# Fitting a nanobody to a glutathione S-transferase

How can a binder grip a surface where small nonpolar side chains lie among aromatic rings, charged groups and exposed backbone? It has to cover the greasy parts without stranding polar groups away from water. Here a nanobody meets that problem on a glutathione S-transferase family protein from Pseudomonadota. Every verdict on binding comes from scoring a predicted interface, so neither structures nor outcomes are measured.

Target sequence: MNPNRTVPVLKDNGGEALWETGAILRYLADRYGPSSFWPKTPAERAQVDKWAEWAKLNVALLFTGPVFWRVVRTPEADKDPGAIASALRALHANLLIAEEHLQHSTWLSGDSFTLADIQMGHVLYRYFDIDIARPKLPNLRRYYERLMERPAYLAHVAISYEELRGALPG

Starting nanobody: QVQLQESGGGLVQPGGSLRLSCIASGRTSEIDYTGWFRQVPGKERTFVSGILDSGDITYYVNSVKGRFTISRDRAKNTVYLQMNSLKPEDTAVYYCAADSFFGDSVYWGQGTQVTVSS

Backbone model:
């Protein structure tokens, strides 16, 4: 399974097509994942889902369009350094929250890898790889290095985006 | 609780072939994904090929498509990498690795050297 690609999920013979990536992940986790990944009790599930939604709304959405598109997909002549700087300030404010939290937590929701770590982790390869200024984030970097030790993450999330460079029309 | 042991590396001339084996022992029912990775000294490990436990779905990095084939023998708990048409740039230490895709289990083998010398 590749969380950054919807094609393998659409080929899963589960019936109706699922539109939202988060909905697809929750369906697969409920059908196939261990309870440590997507817990069964409402209280434990709420803790995982809280961090999954936080990561989606406060990290992934602030990164993909506002930062990645402007830095990588936009042709050099069309780049807006002010917009990039503003986007990075907003993103970094939230990454500092994650940085402080990860001082005391192995994974976002605790001691186990969960669905929340998919939502956080899928953008971190690009965040740490693209040409941007970054604050020192030692706990987030250790967290990212922990993700890079997982064979499936290294194989399917940490992949080249070079074909996207400068691809947006000017 | 799972051990991975690679074998089958060695020295081969360009255009030659090798078959790598990855034998898993221990509590292998926790494994959802097995892959081959390679590392050149001073560089990070990079993905070569992978196989998903359910459905035998396979993946390849573009530089090895058509030359390498990953396969599995479930009775022997063994994943193979058949490497054909080898090139000097395939020279690396090859690692077998496995994880419980959604779980906490991550395992890496010790590596086997592949050298393609012209």
């Amino acid at each position: 399974m590749n969380p950054n690609r919807t094609v393998p999920v659409l080929k899963d013979n589960g019936g109706e097509a699922l539109w939202e990536t988060g909905a697809i992940l929750r369906y697969l986790a409920d059908r196939y994942g261990p309870s440590s990944f997507w817990p069964k009790t409402p209280a434990e599930r709420a803790q995982v889902d809280k961090w999954a939604e936080w990561a989606k709304l406060n990290v992934a959405l602030l990164f993909t369009g506002p930062v990645f598109w402007r830095v990588v997909r936009t042709p050099e002549a069309d780049k807006d350094p002010g917009a990039i700087a503003s986007a990075l300030r907003a993103l970094h404010a939230n990454l500092l929250i994650a940085e402080e939290h990860l001082q005391h937590s192995t994974w976002l929701s605790g001691d186990s890898f969960t669905l929340a770590d998919i939502q956080m982790g899928h953008v971190l390869y690009r965040y740490f790889d693209i040409d941007i200024a970054r604050p020192k984030l030692p706990n987030l970097r250790r967290y990212y290095e922990r993700l890079m030790e997982r064979p499936a993450y290294l194989a399917h999330v940490a992949i080249s985006y070079e074909e996207l460079r400068g691809a947006l029309p000017g | 609780q799972v051990q991975l042991q690679e074998s089958g590396g060695g020295l081969v001339q360009p255009g030659g072939s090798l078959r790598l084996s990855c034998i898993a022992s221990g509590r292998t029912s926790e494994i959802d994904y097995t892959g081959w990775f390679r590392q050149v000294p001073g560089k990070e490990r990079t993905f070569v090929s992978g196989i998903l436990d359910s459905g035998d779905i396979t993946y390849y990095v573009n530089s090895v498509k058509g030359r390498f084939t990953i396969s599995r023998d479930r009775a022997k708990n063994t994943v193979y990498l058949q490497m054909n048409s080898l090139k000097p740039e395939d020279t690396a230490v090859y690692y077998c690795a496995a994880d419980s895709f959604f779980g906490d289990s991550v395992y890496w083998g010790q590596g086997t050297q592949v050298t393609v010398s012209s």

Residues are numbered sequentially along each chain, not by an antibody scheme. Each candidate is made from the incumbent, the best design so far, and compared with it.

## Y33L and L52F

What if CDR1 gives up a ring while CDR2 acquires one? Binder Tyr33 rests against the target's Pro151, Ala152, Ala155 and His156, hydrogen-bonding to the histidine, while binder Leu52 has no steady partner. The candidate scores below the starting design. Its placement is uncertain, and neither edit can be blamed alone.

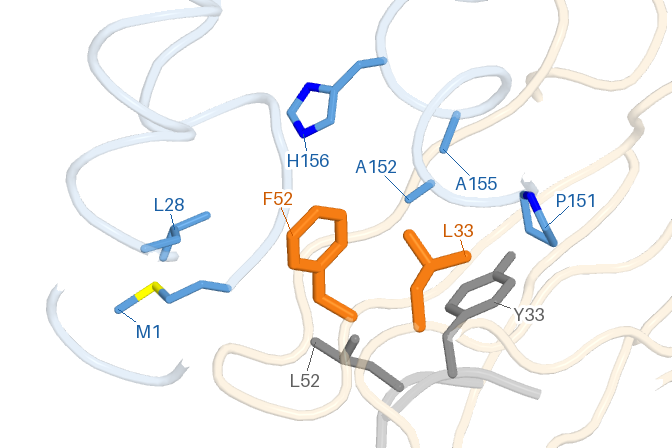
Y33L and L52F near target Pro151, Ala155 and His156, with old side chains gray, new ones orange and target residues blue. Only one of the repeated predictions is pictured each time, with dashes for its possible hydrogen bonds; the discussion ignores those that don't recur across predictions.

## F102A

How does trimming a CDR3 ring to a methyl group fare? Binder Phe102 lies against the target's Leu28, Gly33 and Phe37. Alanine is predicted to diminish binding. No reliable pose emerges, though lost nonpolar contact is a plausible cause in this setting.

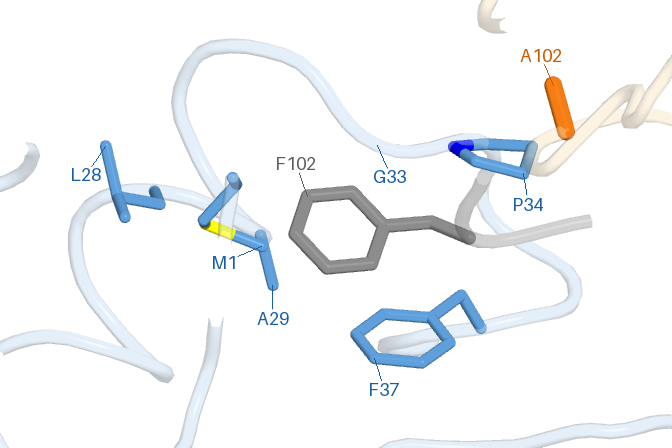
F102A laid onto the earlier pose, near target Leu28, Gly33 and Phe37.

## G103A

What does a methyl group do one position along? Binder Gly103 hydrogen-bonds through its backbone to target Arg150. The calculation disfavors alanine and leaves its placement unresolved. The loop may need a backbone shape that glycine adopts more easily.

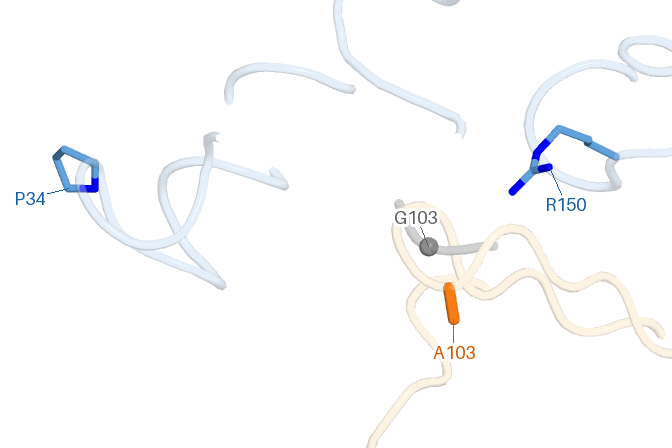
G103A beside target Pro34 and Arg150.

## G103D

Would an acid suit binder Gly103's place, given its backbone bond to the positively charged target Arg150? The modelled interaction gets weaker, with no dependable pose. As with alanine, restricting or crowding the loop could be responsible.

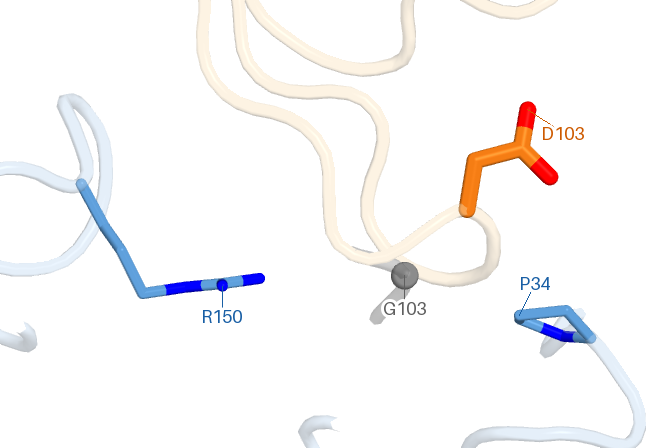
G103D on the earlier pose, beside target Pro34 and Arg150.

## D104W

What happens when a large aromatic replaces an acid? Binder Asp104 touches target Ser112 and hydrogen-bonds to it and to the backbone of target Phe113. The result is a predicted loss. The new contacts are unclear, but tryptophan cannot accept hydrogen bonds as a carboxylate does, which may matter.

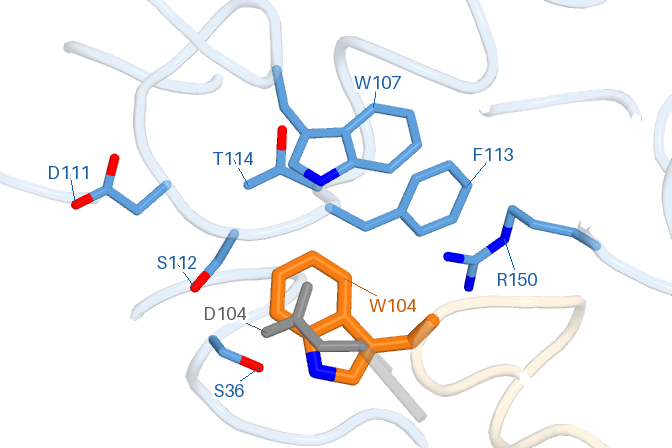
D104W on the earlier pose, near target Trp107, Ser112 and Phe113.

## D99E and F102S

How does a longer acid combine with a small alcohol? Binder Asp99 touches target Pro151 and bonds to the backbone of target Ala152, while binder Phe102 meets the target's Leu28, Gly33 and Phe37. This pair scores below the incumbent and cannot be placed reliably. Altered reach or the missing ring could account for it.

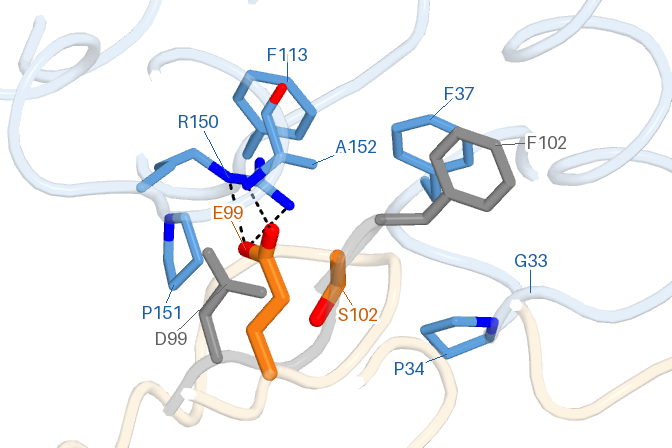
D99E and F102S near target Phe37, Pro151 and Ala152.

## D99K and F102W

What about reversing the charge beside target Pro151 and Ala152, while enlarging the ring against target Phe37? These edits to binder Asp99 and Phe102 are disfavored by the calculation. Without a trustworthy pose or separate tests, charge and bulk cannot be disentangled.

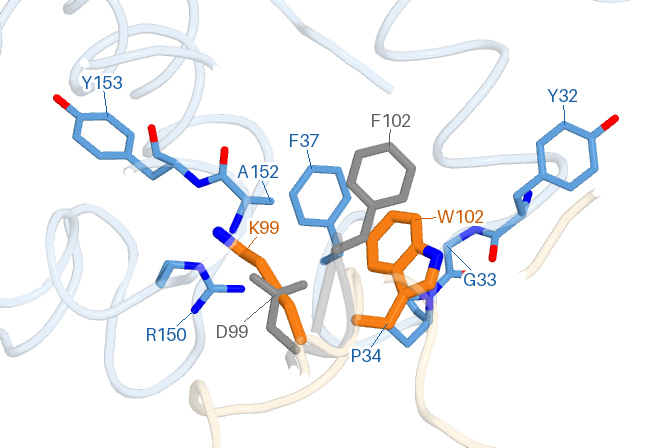
D99K and F102W on the earlier pose, near target Phe37, Arg150 and Ala152.

## Y33K and D104Q

Can flexible polar side chains take over? Binder Tyr33 covers the target helix around Ala155 and His156, and binder Asp104 bonds to the target's Ser112 and Phe113. Together the edits are predicted to diminish binding. The geometry is uncertain, though losing a ring or a negative charge might contribute.

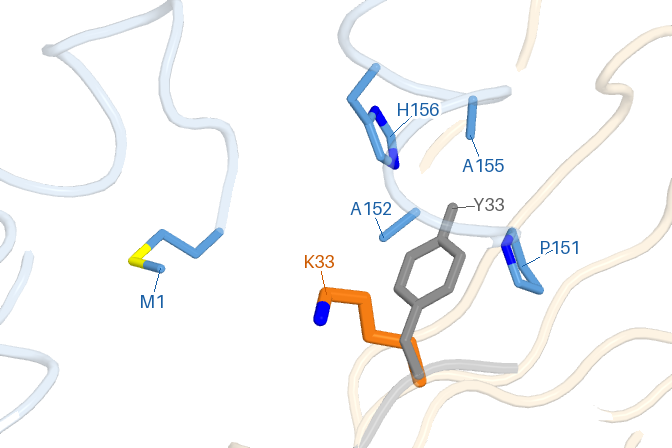
Y33K on the earlier pose, near target Pro151, Ala155 and His156.

## F101G and F102S

What follows from removing neighboring CDR3 rings? Binder Phe101 touches target Ala152, and binder Phe102 meets the target's Leu28, Gly33 and Phe37. The modelled interaction weakens, so the starting design remains the incumbent. No clear pose results, and reduced nonpolar coverage is only a possible explanation.

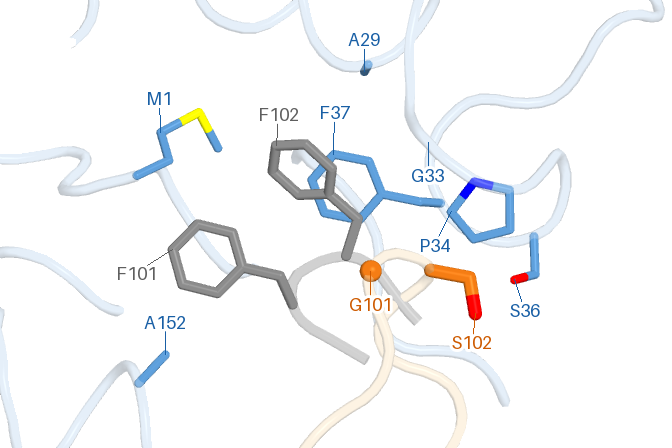
F101G and F102S on the earlier pose, near target Gly33, Phe37 and Ala152.

## Y33F and S54W

What if CDR1 drops a hydroxyl and CDR2 takes on an indole? Binder Tyr33 lies on the target helix and bonds to its His156, while binder Ser54 has no consistent contact. This is a large predicted gain, and both edits are carried forward.

The pose shifts. Phe33 keeps the target's Pro151, Ala152 and Ala155 but releases His156, and Trp54 meets target Tyr32. Binder Phe47 now reaches the target's Ala158 and Ile159, and binder Val61 reaches target Glu162, although Asp104's bond to target Ser112 goes. Broader nonpolar coverage probably outweighs the lost bonds, but neither edit can claim the credit alone.

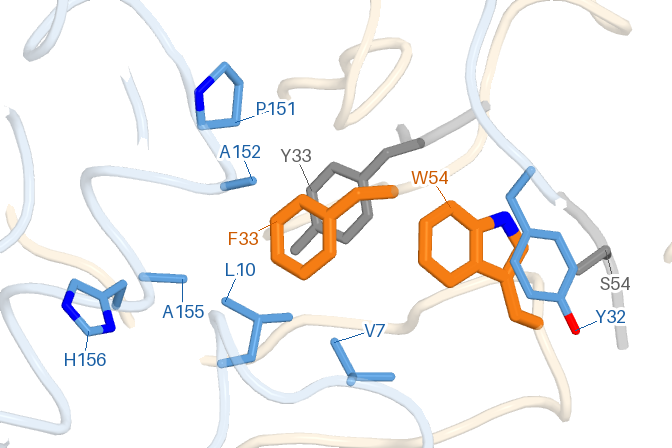
Y33F and S54W with target Tyr32, Pro151, Ala155 and His156.

## F102M

How does a flexible thioether compare with a ring? In the new incumbent, binder Phe102 contacts the target's Leu25, Leu28, Ala29, Gly33 and Phe37. Methionine is predicted to boost binding and is kept.

With another shift, Met102 touches target Pro34, as does binder Asp32, while binder Trp54 gains the target's Ala29 and Gly33. Binder Gly103 and Asp104 lose hydrogen bonds. Removing the ring may let Trp54 take over that patch.

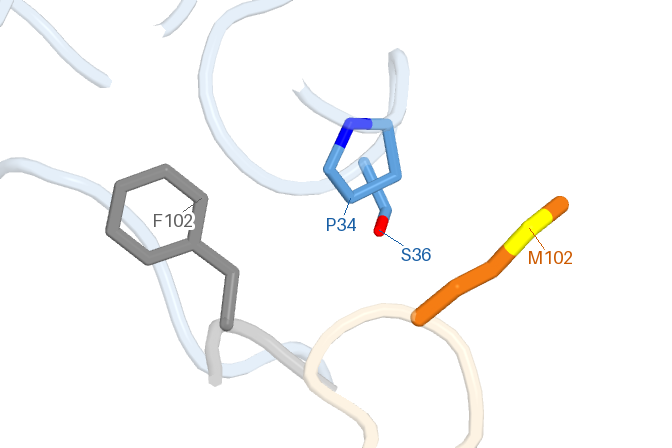
F102M near target Pro34 and Ser36, with the old binder laid onto the new pose.

## D32F

Would a ring suit the spot where binder Asp32 touches target Pro34? The candidate scores below the incumbent. Phe32 meets target Ala152 in a shifted pose, while binder Phe101 loses that same residue and binder Trp54 loses target Ala29. The added ring seems to compete with existing ones.

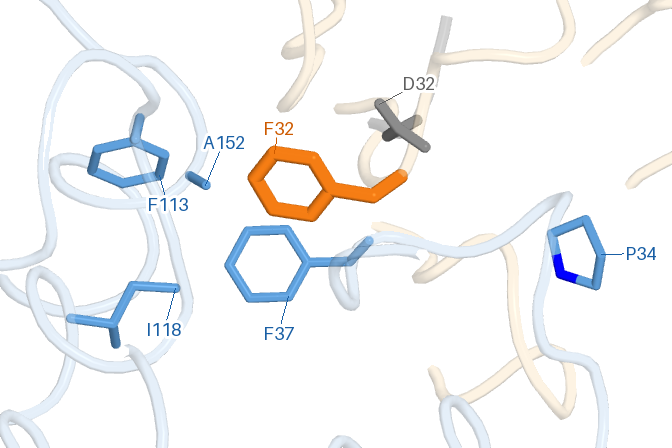
D32F among target Pro34, Phe37, Phe113 and Ala152.

## D99L

Can a hydrocarbon of similar shape replace binder Asp99? The acid now sits against the target's Arg150, Pro151 and Ala152, forming a salt bridge with the arginine and a hydrogen bond to the alanine's backbone. The predicted loss is large. No pose is dependable, but leucine can make neither polar interaction, a likely reason.

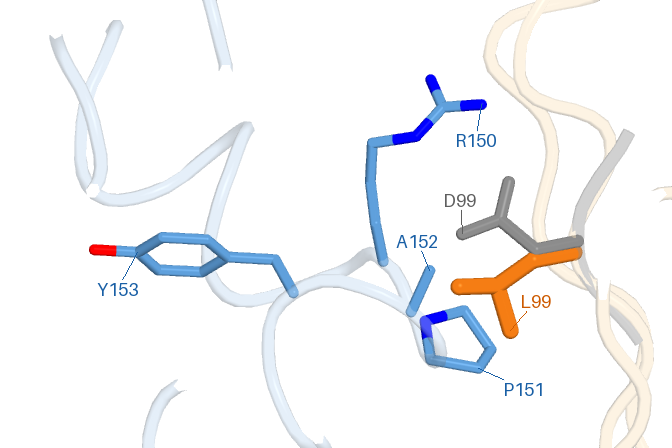
D99L on the earlier pose, beside target Arg150, Pro151 and Ala152.

## M102A

What does shortening binder Met102, which touches target Pro34, do? The calculation favors alanine, and this candidate becomes the incumbent. Ala102 still reaches Pro34, though binder Asp32 and Trp54 draw away from it, so the contacts do not explain the gain. Alanine is disfavored here in the starting design, perhaps because that design has no Trp54 to cover for the missing ring.

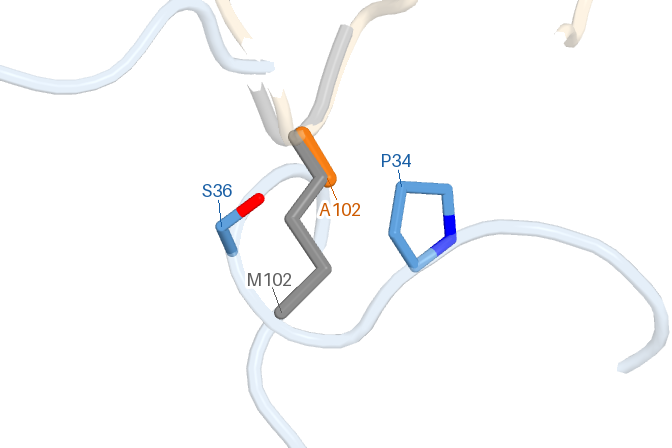
M102A beside target Pro34 and Ser36.

## F33Q and F101N

How do amides fare in place of rings? Binder Phe33 covers the target's Pro151, Ala152 and Ala155, and binder Phe101 now nestles against the target's Phe37, Phe113 and Ala152. The modelled interaction gets much weaker. The nanobody lands differently, with Gln33 touching target Trp69 and bonding to the backbone of target Gly65, and Asn101 only grazing the surface. The pair probably suits the original nonpolar site poorly.

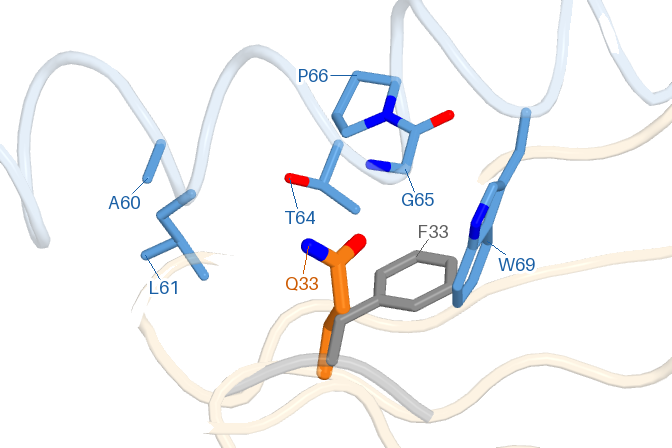
F33Q near target Gly65 and Trp69, with the old binder laid onto the new pose.

## F101G

What if binder Phe101 alone gives up its side chain, which meets the target's Phe37, Phe113 and Ala152? The candidate scores far below the incumbent. Gly101 finds no lasting partner, and as the pose shifts, binder Leu52 loses target Leu18 and binder Trp54 loses target Tyr32. The ring appears to help seat the whole nanobody.

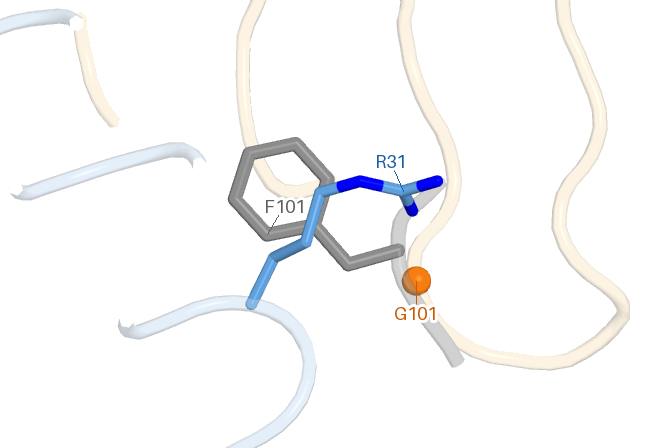
F101G with target Arg31, the old binder laid onto the new pose.

## F101K

Could lysine's long chain stand in for binder Phe101 against the same target residues? The calculation strongly disfavors it. In a shifted pose, Lys101 lies against target Pro34 and its backbone bonds to target Ser36, while binder Ser100 loses its bond to target Arg150. A charged tip is probably unwelcome in the nonpolar patch.

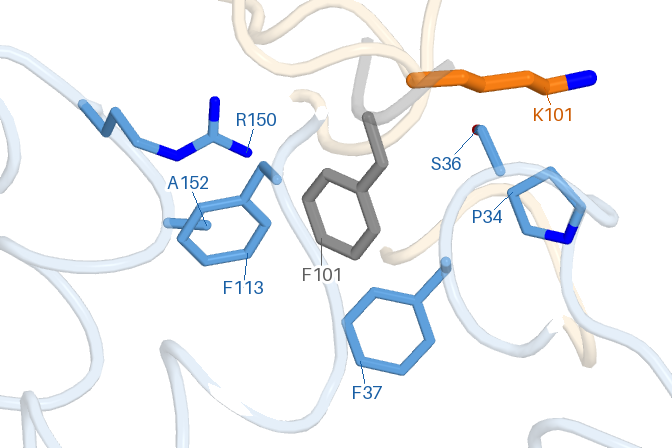
F101K among target Pro34, Ser36, Phe37 and Phe113.

## D32E

What does an extra methylene do for binder Asp32, which now only brushes target Pro34? It brings a predicted loss. Glu32 merely grazes target Tyr32. Binder Phe101 and Gly103 gain backbone bonds to target Arg150, but binder Asp99 loses its salt bridge there, which may be the greater cost.

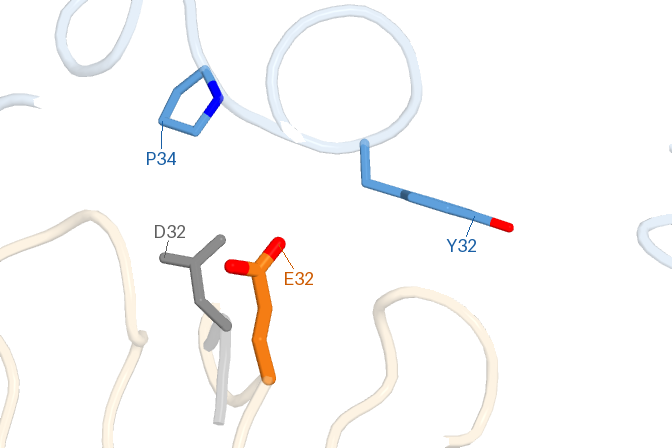
D32E near target Tyr32 and Pro34.

## Y33F, S54W and F102A together

The best design carries these edits, with alanine reached by way of methionine. It scores far above the start, and its interface is predicted with confidence.

Final sequence: QVQLQESGGGLVQPGGSLRLSCIASGRTSEIDFTGWFRQVPGKERTFVSGILDWGDITYYVNSVKGRFTISRDRAKNTVYLQMNSLKPEDTAVYYCAADSFAGDSVYWGQGTQVTVSS

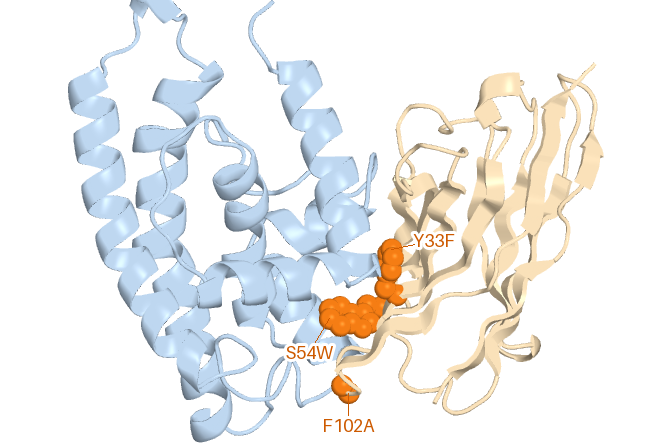
The final complex, with the target pale blue, the binder pale orange and the side chains changed by Y33F, S54W and F102A as orange spheres.

So what does this target want from a binder? The predictions favor aromatic coverage around a well-placed acid. Binder Phe33 and the framework's Phe37 and Phe47 cover the target's helical surface from Pro151 to Ile159. Binder Trp54 spreads across the target's Leu18, Leu28, Ala29, Tyr32, Gly33 and Phe37, and binder Phe101 meets the target's Phe37, Phe113 and Ala152. Binder Asp99 pairs with target Arg150, supported by binder Asp104 and the backbone of Ser100. Single edits make the strongest case for keeping Asp99 and Phe101.

Once Phe33 and Trp54 are present, the calculation prefers a small side chain at binder position 102. It disfavors removing the ring at 101 or the acid at 99, enlarging Asp32 and, at least in the starting design, replacing Gly103 or putting tryptophan at 104. Because preferences can change with the pose, a side chain disfavored in one design can deserve another test in the next.